# Mutating an antibody Fv against a Sphingomonas DUF86 protein

The target was a DUF86 domain-containing protein from Sphingomonas, and the binder an antibody Fv with a heavy chain (HC) and a light chain (LC). All structures and binding effects here were computed, not measured, and may be mistaken.

Target sequence: MSSDRVTTRLQDIVDNADWIAEYLGDYDLERFRRDRKTADAVERCLARISEAIVQIGPEEATRVGIVLPWHDVRSLGNRLRHEYRRINRSMIFETARNDIPALRQTALKALEN

Starting design: VH: EVQLVESGGGLVQPKGSLKLSCAASGFKFKYFSMNWVRQAPGKGLEWVARIRDKRSGYVTYYADSVKDRFTISRDDSQSMLYLQMNNLKTEDTAMYYCVRDNFAYWGQGTSVTVSS VL: DIQMTQSPASLSASVGETVTITCRASGNLFRVLAWFQQKQGKSPQLLVYNAHILEDGVPSRFSGSGSGTQYSLKINSLQPEDFGSYYCQHFLLKGATFGGGTKLEIK

The two are predicted to dock like this:
């Protein structure tokens, strides 16, 4: 994978992480569950992040410091693509709140190189 | 090595204007959002403004205390960040820091004094 | 808009002691909270981000913790180079909020 392609995928991670933060604002889980528009927007951003990591691939992801378990990344992406009718808004909210901010910082540090 | 070097500070009278500059080097400036943070003498830190990268549309955000008086801008071809400060007030007296995206890198600051 | 209250405002301690600084928020920060150290006459330096992750190069005697609306910075075995001011910070895309600061003085 070329350096420019990896750079673009890292920017996708940062951009979508920022959009998630904007959409969530100060939402708690209860408010998130009631707001289908926001939940759908956050879910789409997570799908783009998952796809970006898949396209970077495990070797390049490790080189740039993305240390998430690879099987969890693929599992998330597959669930978002194939389980849209049964998407658990609690899982989406928890992923967006607990994992994405740290991933953003990792992707941003990788862009320094 | 990441470097952020502010300049353009000085003494200015109330209602005057001043433009601050920040020269960035050691990283791919165009991929990063940028911030200004200020600190009045003997006081705490106050975030002032943020500008996002080109892919995000150069969207800008301001603290309420400076909205409509200050304008943040950037020149990616020169790796420069700017803060245009208009209608200055004595309470704008502070050290002004250029700060990268996630606040991990700060410049040394440039001092602005607004006094009669 | 999140309000941040930092305590104590001032703290005196001796070298070798353990100190804890707290930051309280008016709403859940979801661990999007950072800690900064500022030595007199110097720029702030990032110590901790995401509430508990140490920035590269920060000594392991620093640790961050907390969730929800309450967060803490702990400094074990205080060293002479540790005194100065400490700030908590919550950052969102639309801006950042700093706590009021804690001045840590050597006794």

Numbering runs sequentially along each chain. Binder residues carry HC or LC, and all others belong to the target.

The starting Fv lay across a mostly helical surface. HC CDR1 and CDR2 met the stretch from Thr7 to Asp18, where HC Arg52 and HC Arg55 paired with aspartates. HC CDR3 covered Arg104, Gln105, Leu108 and Glu112. The light chain reached Glu22, Phe93, Arg97, Pro101 and Lys109. Each candidate was made from the running best, initially this design, and compared with it.

## 1. LC F30Y + LC L93I

LC Phe30, in CDR1, rested against Phe93 and Arg97, while LC Leu93, in CDR3, lay against Asp18 and Glu22. The predicted effect was positive, and this candidate became the running best.

LC Tyr30 kept the same partners, and LC Ile93 added Ala21. HC Arg52 traded its Asp18 salt bridge for a hydrogen bond to the Asp15 backbone. The branched isoleucine may have fitted more snugly, but neither mutation was tested alone.

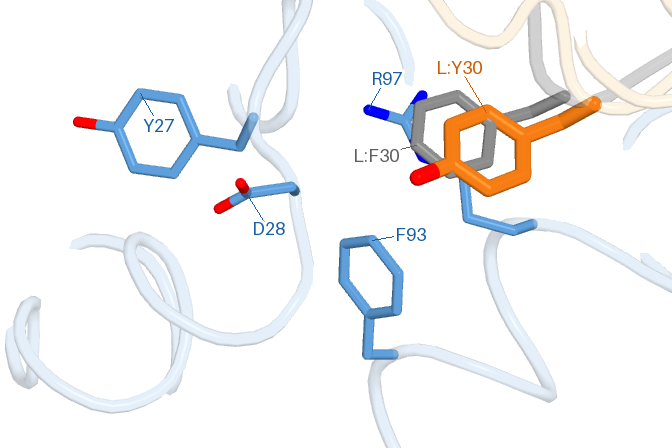
LC F30Y near Phe93 and Arg97, with the old side chain in gray, the new one in orange and target residues in blue. In every panel, a dashed line is a polar contact in that particular model; the text counts only contacts that most of the models share.

## 2. HC R50W + HC D101E

HC Arg50, in CDR2, sat close to the like-charged Arg104. HC Asp101, in CDR3, formed a salt bridge with that arginine and touched Leu108. The result was a large predicted loss.

HC Trp50 found no stable partner, while HC Glu101 kept the aspartate's contacts. HC Arg52 and HC Tyr61 both lost their bonds to Glu22, so the larger side chains may have disturbed their neighbours.

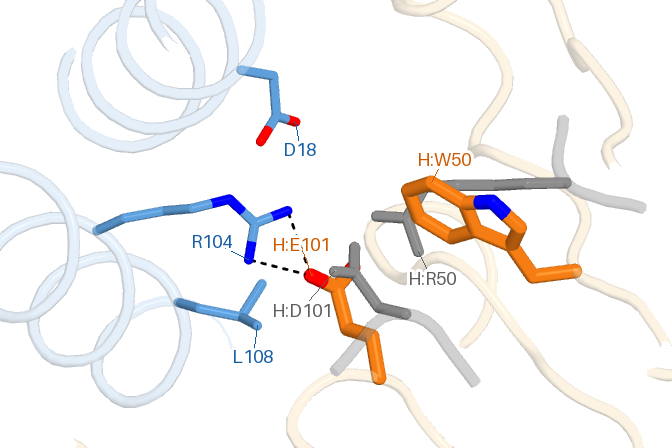
HC R50W and HC D101E with Asp18, Arg104 and Leu108.

## 3. HC Y31F + HC R55N

HC Tyr31, in CDR1, touched Thr7, Gln11 and Leu111. HC Arg55, in CDR2, lay along Gln11 and formed salt bridges with Asp12 and Asp15. By the model, binding was about as likely as before, and the running best stayed.

HC Phe31 no longer reached Leu111. HC Asn55 gave up the salt bridges but hydrogen-bonded to Gln11, as did HC Asp53, which perhaps compensated.

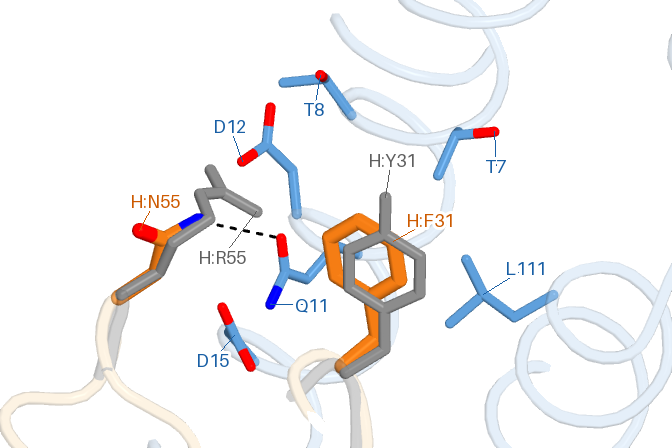
HC Y31F and HC R55N near Thr7, Gln11, Asp12, Asp15 and Leu111.

## 4. HC D53R + HC Y105N

HC Asp53, in CDR2, sat near the similarly negative Asp15, and HC Tyr105, in CDR3, only grazed Glu112. The predicted effect was neutral, so neither mutation was kept.

HC Arg53 formed a salt bridge with Asp15, bonded to the Gln11 backbone and touched Val14. HC Asn105 had no lasting contact, and HC Arg52 lost its bond to the Asp15 backbone. Those losses may have offset the better charge match.

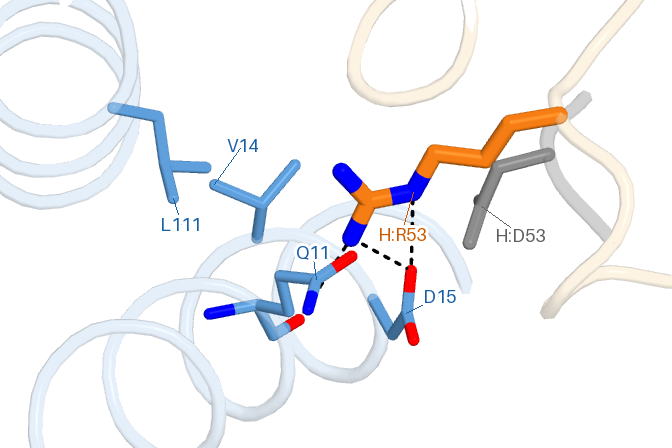
HC D53R with Gln11, Val14 and Asp15.

## 5. HC D53N + LC K94N

HC Asp53 faced Asp15, and LC Lys94, in CDR3, brushed Glu22. There was no clear predicted gain or loss, and the running best held.

HC Asn53 replaced the charge conflict with a hydrogen bond to Asp15, while HC Arg52 again lost its backbone bond there. LC Asn94 made no steady contact. Removing a positive charge near Glu22 could have cancelled a benefit at Asp15.

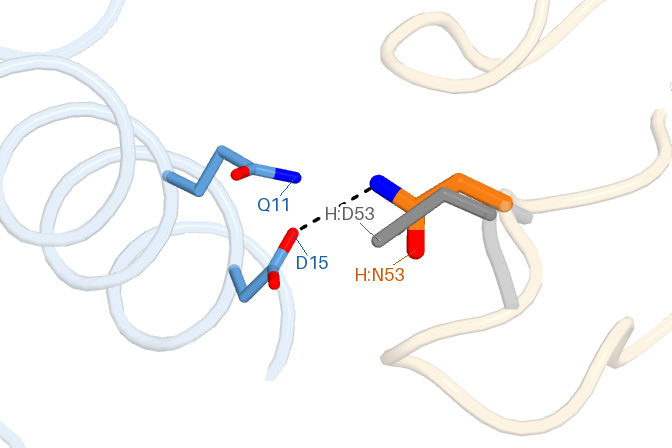
HC D53N beside Gln11 and Asp15.

## 6. HC R50K + HC R52L

HC Arg50 lay near Arg104. HC Arg52 bonded to the Asp15 backbone, leaned on Asp18 and Trp19, and formed a salt bridge with Glu22. This candidate was less likely to bind, by the model.

Neither new side chain engaged the target. LC Lys94 picked up a salt bridge with Glu22, but HC Ser56 and HC Tyr61 lost hydrogen bonds. Leucine probably could not replace a long, positive side chain on this acidic patch.

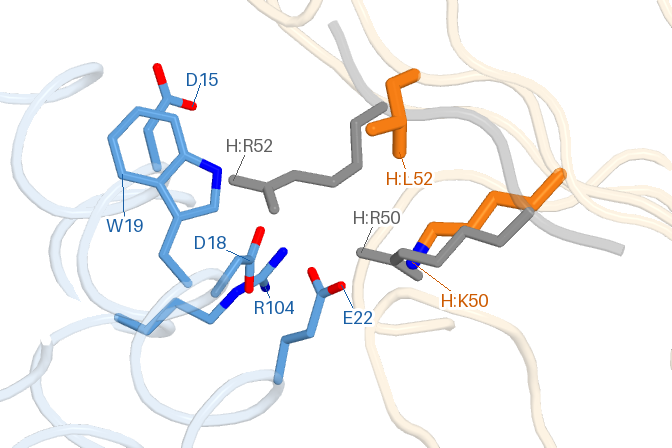
HC R50K and HC R52L with Asp15, Asp18, Trp19, Glu22 and Arg104.

## 7. HC D101A + LC E55D

HC Asp101 paired with Arg104 and touched Leu108, while LC Glu55, in CDR2, paired with Lys109. The predicted effect was strongly negative.

LC Asp55 preserved its salt bridge, but HC Ala101 retained only Leu108. The Fv shifted, HC Phe32 came off Leu108, and HC Arg52 left Glu22 for Asp15 and Asp18. The link to Arg104 may have helped hold the pose.

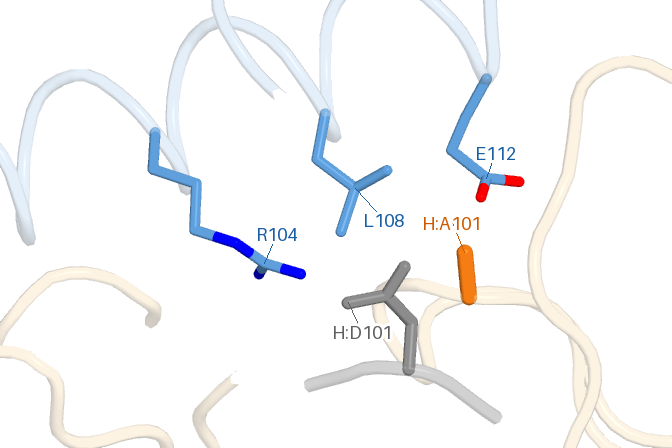
HC D101A near Arg104, Leu108 and Glu112.

## 8. HC S56Y + LC V32Y

HC Ser56, in CDR2, hydrogen-bonded to Asp15, and LC Val32, in CDR1, sat against Pro101. By the model, the mutant was far less likely to bind.

It could not be placed reliably on the target, so its contacts were unknown. Either tyrosine might have been too bulky for a site that had held a small residue.

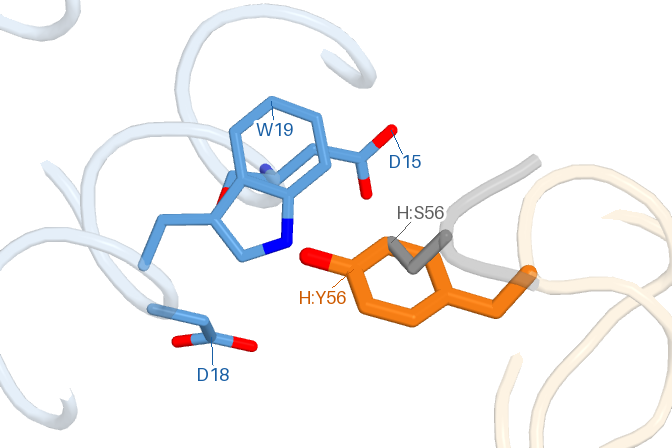
HC S56Y with Asp15, Asp18 and Trp19.

## 9. HC D53Y + HC R55L

HC Asp53 lay near Asp15, and HC Arg55 engaged Gln11, Asp12 and Asp15. Predicted binding was essentially unchanged, and the pair was not carried forward.

HC Tyr53 covered Val14 and Asp15, hydrogen-bonding to Asp18 and the Asp15 backbone. HC Leu55 rested on Gln11 and Asp15. HC Arg52 gained a salt bridge to Asp15, although it and HC Ser56 lost hydrogen bonds there. One set of contacts apparently substituted for another.

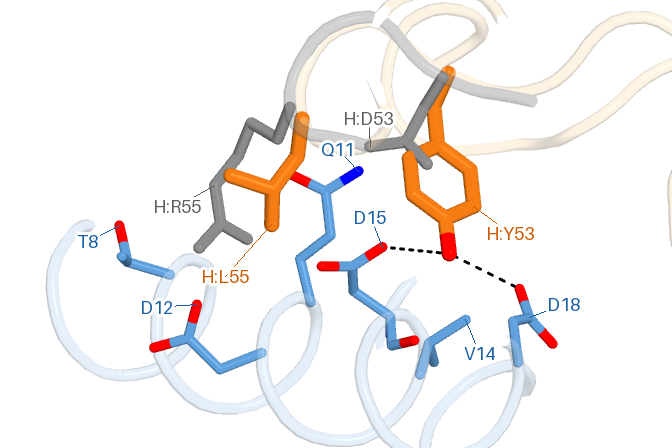
HC D53Y and HC R55L along Gln11, Asp12, Val14, Asp15 and Asp18.

## 10. HC R55T + LC E55Y

HC Arg55 formed salt bridges with Asp12 and Asp15, as LC Glu55 did with Lys109. Swapping them had no clear predicted effect, leaving the running best in place.

HC Thr55 hydrogen-bonded to Gln11 and Asp15, while LC Tyr55 found no regular partner. The lost salt bridges may have been worth little, as is common where water competes for the charges.

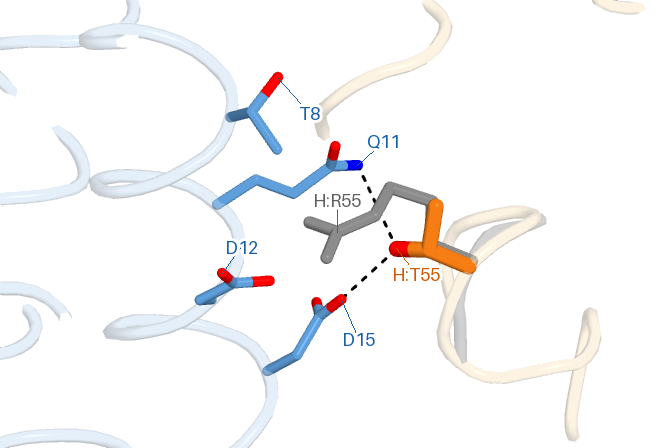
HC R55T near Gln11, Asp12 and Asp15.

## 11. HC V59L + LC Y30K

HC Val59, in CDR2, just reached Trp19, and LC Tyr30 lay against Phe93 and Arg97. A large predicted loss followed.

HC Leu59 made no stable contact. LC Lys30 left Phe93 for Tyr27 and brought a positive charge close to Arg97. Repulsion and lost aromatic packing were plausible causes, though HC Arg52 and HC Ser56 also lost bonds to the acidic patch.

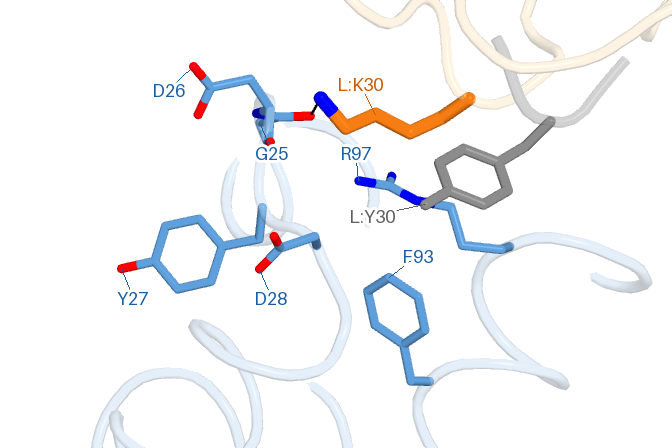
LC Y30K with Tyr27, Phe93 and Arg97.

## 12. HC F32Y + HC N102S

HC Phe32, in CDR1, nestled against Leu108, Leu111 and Glu112. HC Asn102, in CDR3, hydrogen-bonded to Gln105 and touched Leu108. The model made this candidate much less likely to bind.

HC Tyr32 exchanged its packing for a hydrogen bond to the Leu111 backbone. HC Ser102 left Gln105 and bonded to Glu112, while LC Tyr30 slipped off Phe93. The new polar bonds probably could not repay the lost hydrophobic contact.

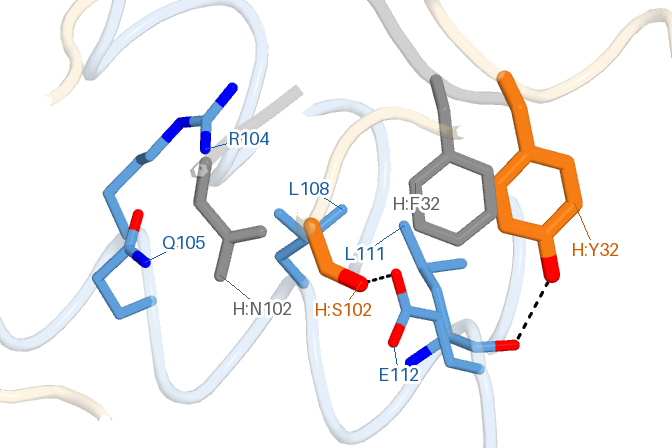
HC F32Y and HC N102S near Gln105, Leu108, Leu111 and Glu112.

## 13. HC R100Y + HC N102I

HC Arg100, in CDR3, formed a salt bridge with Glu112, and HC Asn102 contacted Gln105 and Leu108. The predicted effect was negligible, and both mutations were dropped.

HC Tyr100 hydrogen-bonded to Glu112 and reached Leu108. HC Ile102 stayed against Gln105 without a hydrogen bond. Keeping these residues covered may have mattered more than the type of bond.

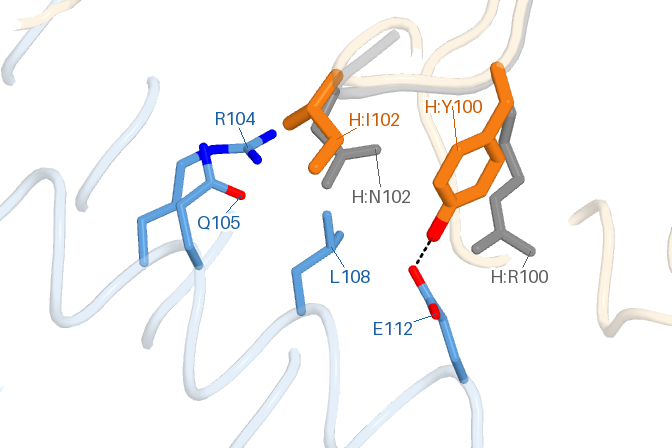
HC R100Y and HC N102I with Gln105, Leu108 and Glu112.

## 14. LC Y30L + LC Y49W

LC Tyr30 touched Phe93 and Arg97, and the framework residue LC Tyr49 lay across Gln105 and Lys109. Together, the mutations gave a predicted loss.

LC Leu30 kept only Arg97, and LC Trp49 only Gln105. Like lysine, leucine missed Phe93, suggesting that an aromatic ring suited this spot, although the lost Lys109 contact could also have contributed.

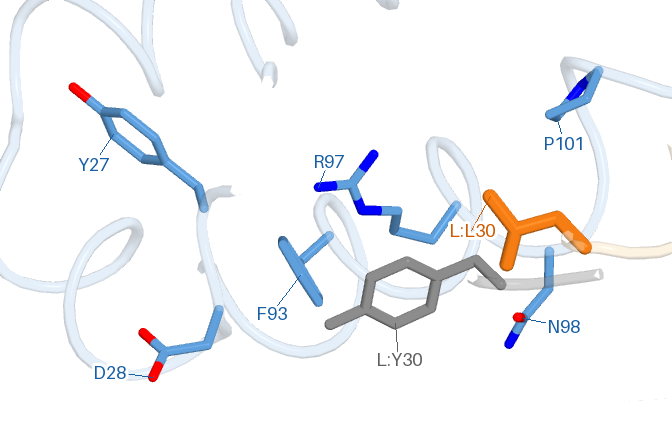
LC Y30L near Phe93 and Arg97.

## 15. HC R55Y + LC N50V

HC Arg55 engaged Gln11, Asp12 and Asp15. LC Asn50, in CDR2, skimmed Pro101, Ala102 and Gln105. Here the predicted effect was negative.

LC Val50 settled against Pro101 and Ala102, but HC Tyr55 hardly reached Asp15. Asparagine, leucine and threonine at HC position 55 had all stayed on Gln11, so tyrosine's failure to do so may have mattered. The valine could also have been responsible.

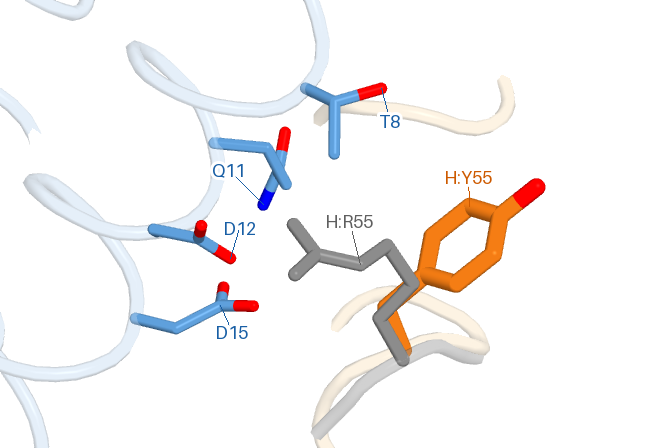
HC R55Y with Gln11, Asp12 and Asp15.

## 16. HC K28T + HC D53N

HC Lys28, in CDR1, had no steady contact with the target, and HC Asp53 still faced Asp15. This candidate was more likely to bind, by the model, and became the running best.

HC Thr28 also stayed clear of the target. HC Asn53 hydrogen-bonded to Asp15, while HC Ser56 lost its bond there. Relief of charge repulsion was a plausible reason, but HC D53N had brought no predicted gain alongside LC K94N. The contacts did not settle whether keeping LC Lys94 or adding HC Thr28 made the difference.

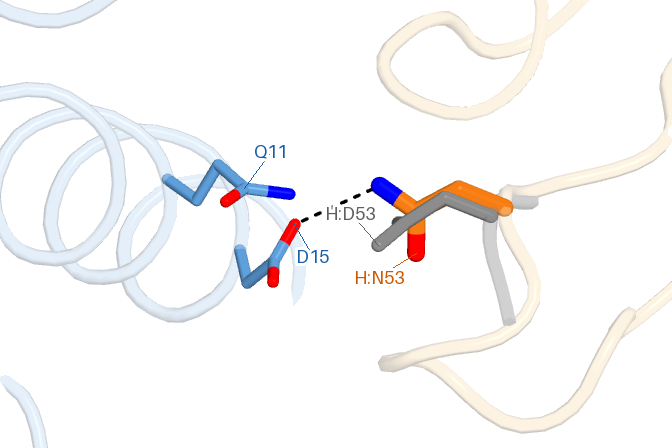
HC D53N next to Gln11 and Asp15.

## What this target wants from a binder

Candidate 16 was the best overall. Carrying HC K28T + HC D53N + LC F30Y + LC L93I, it had a confidently modelled interface and a large predicted gain over the start.

Final design: VH: EVQLVESGGGLVQPKGSLKLSCAASGFTFKYFSMNWVRQAPGKGLEWVARIRNKRSGYVTYYADSVKDRFTISRDDSQSMLYLQMNNLKTEDTAMYYCVRDNFAYWGQGTSVTVSS VL: DIQMTQSPASLSASVGETVTITCRASGNLYRVLAWFQQKQGKSPQLLVYNAHILEDGVPSRFSGSGSGTQYSLKINSLQPEDFGSYYCQHFLIKGATFGGGTKLEIK

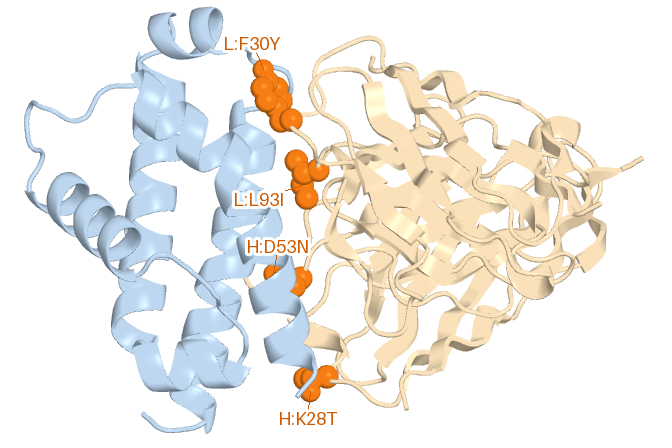
The whole final complex, with the target in pale blue, the binder in pale orange and side chains that differ from the start as orange spheres.

Because mutations came in pairs, the preferences at single positions are inferences. The predictions favored an aromatic ring at LC position 30 against Phe93 and Arg97, HC Phe32 on Leu108 and Leu111, and HC Asp101 opposite Arg104. Along the acidic patch from Asp15 to Glu22, they favored the long, positive HC Arg52, a neutral hydrogen-bonding asparagine at HC position 53 and isoleucine at LC position 93.

HC positions 55, 100 and 102 looked more flexible, provided they stayed on Gln11, Glu112 and Gln105, respectively. The salt bridge from LC Glu55 appeared dispensable.

The predictions disfavored a positive charge beside Arg97, adding bulk at HC position 56 and LC position 32 together, and trading leucine packing for polar bonds. Both candidates that replaced HC Arg50 also brought predicted losses, so even a like-charge neighbour was no sure place to improve.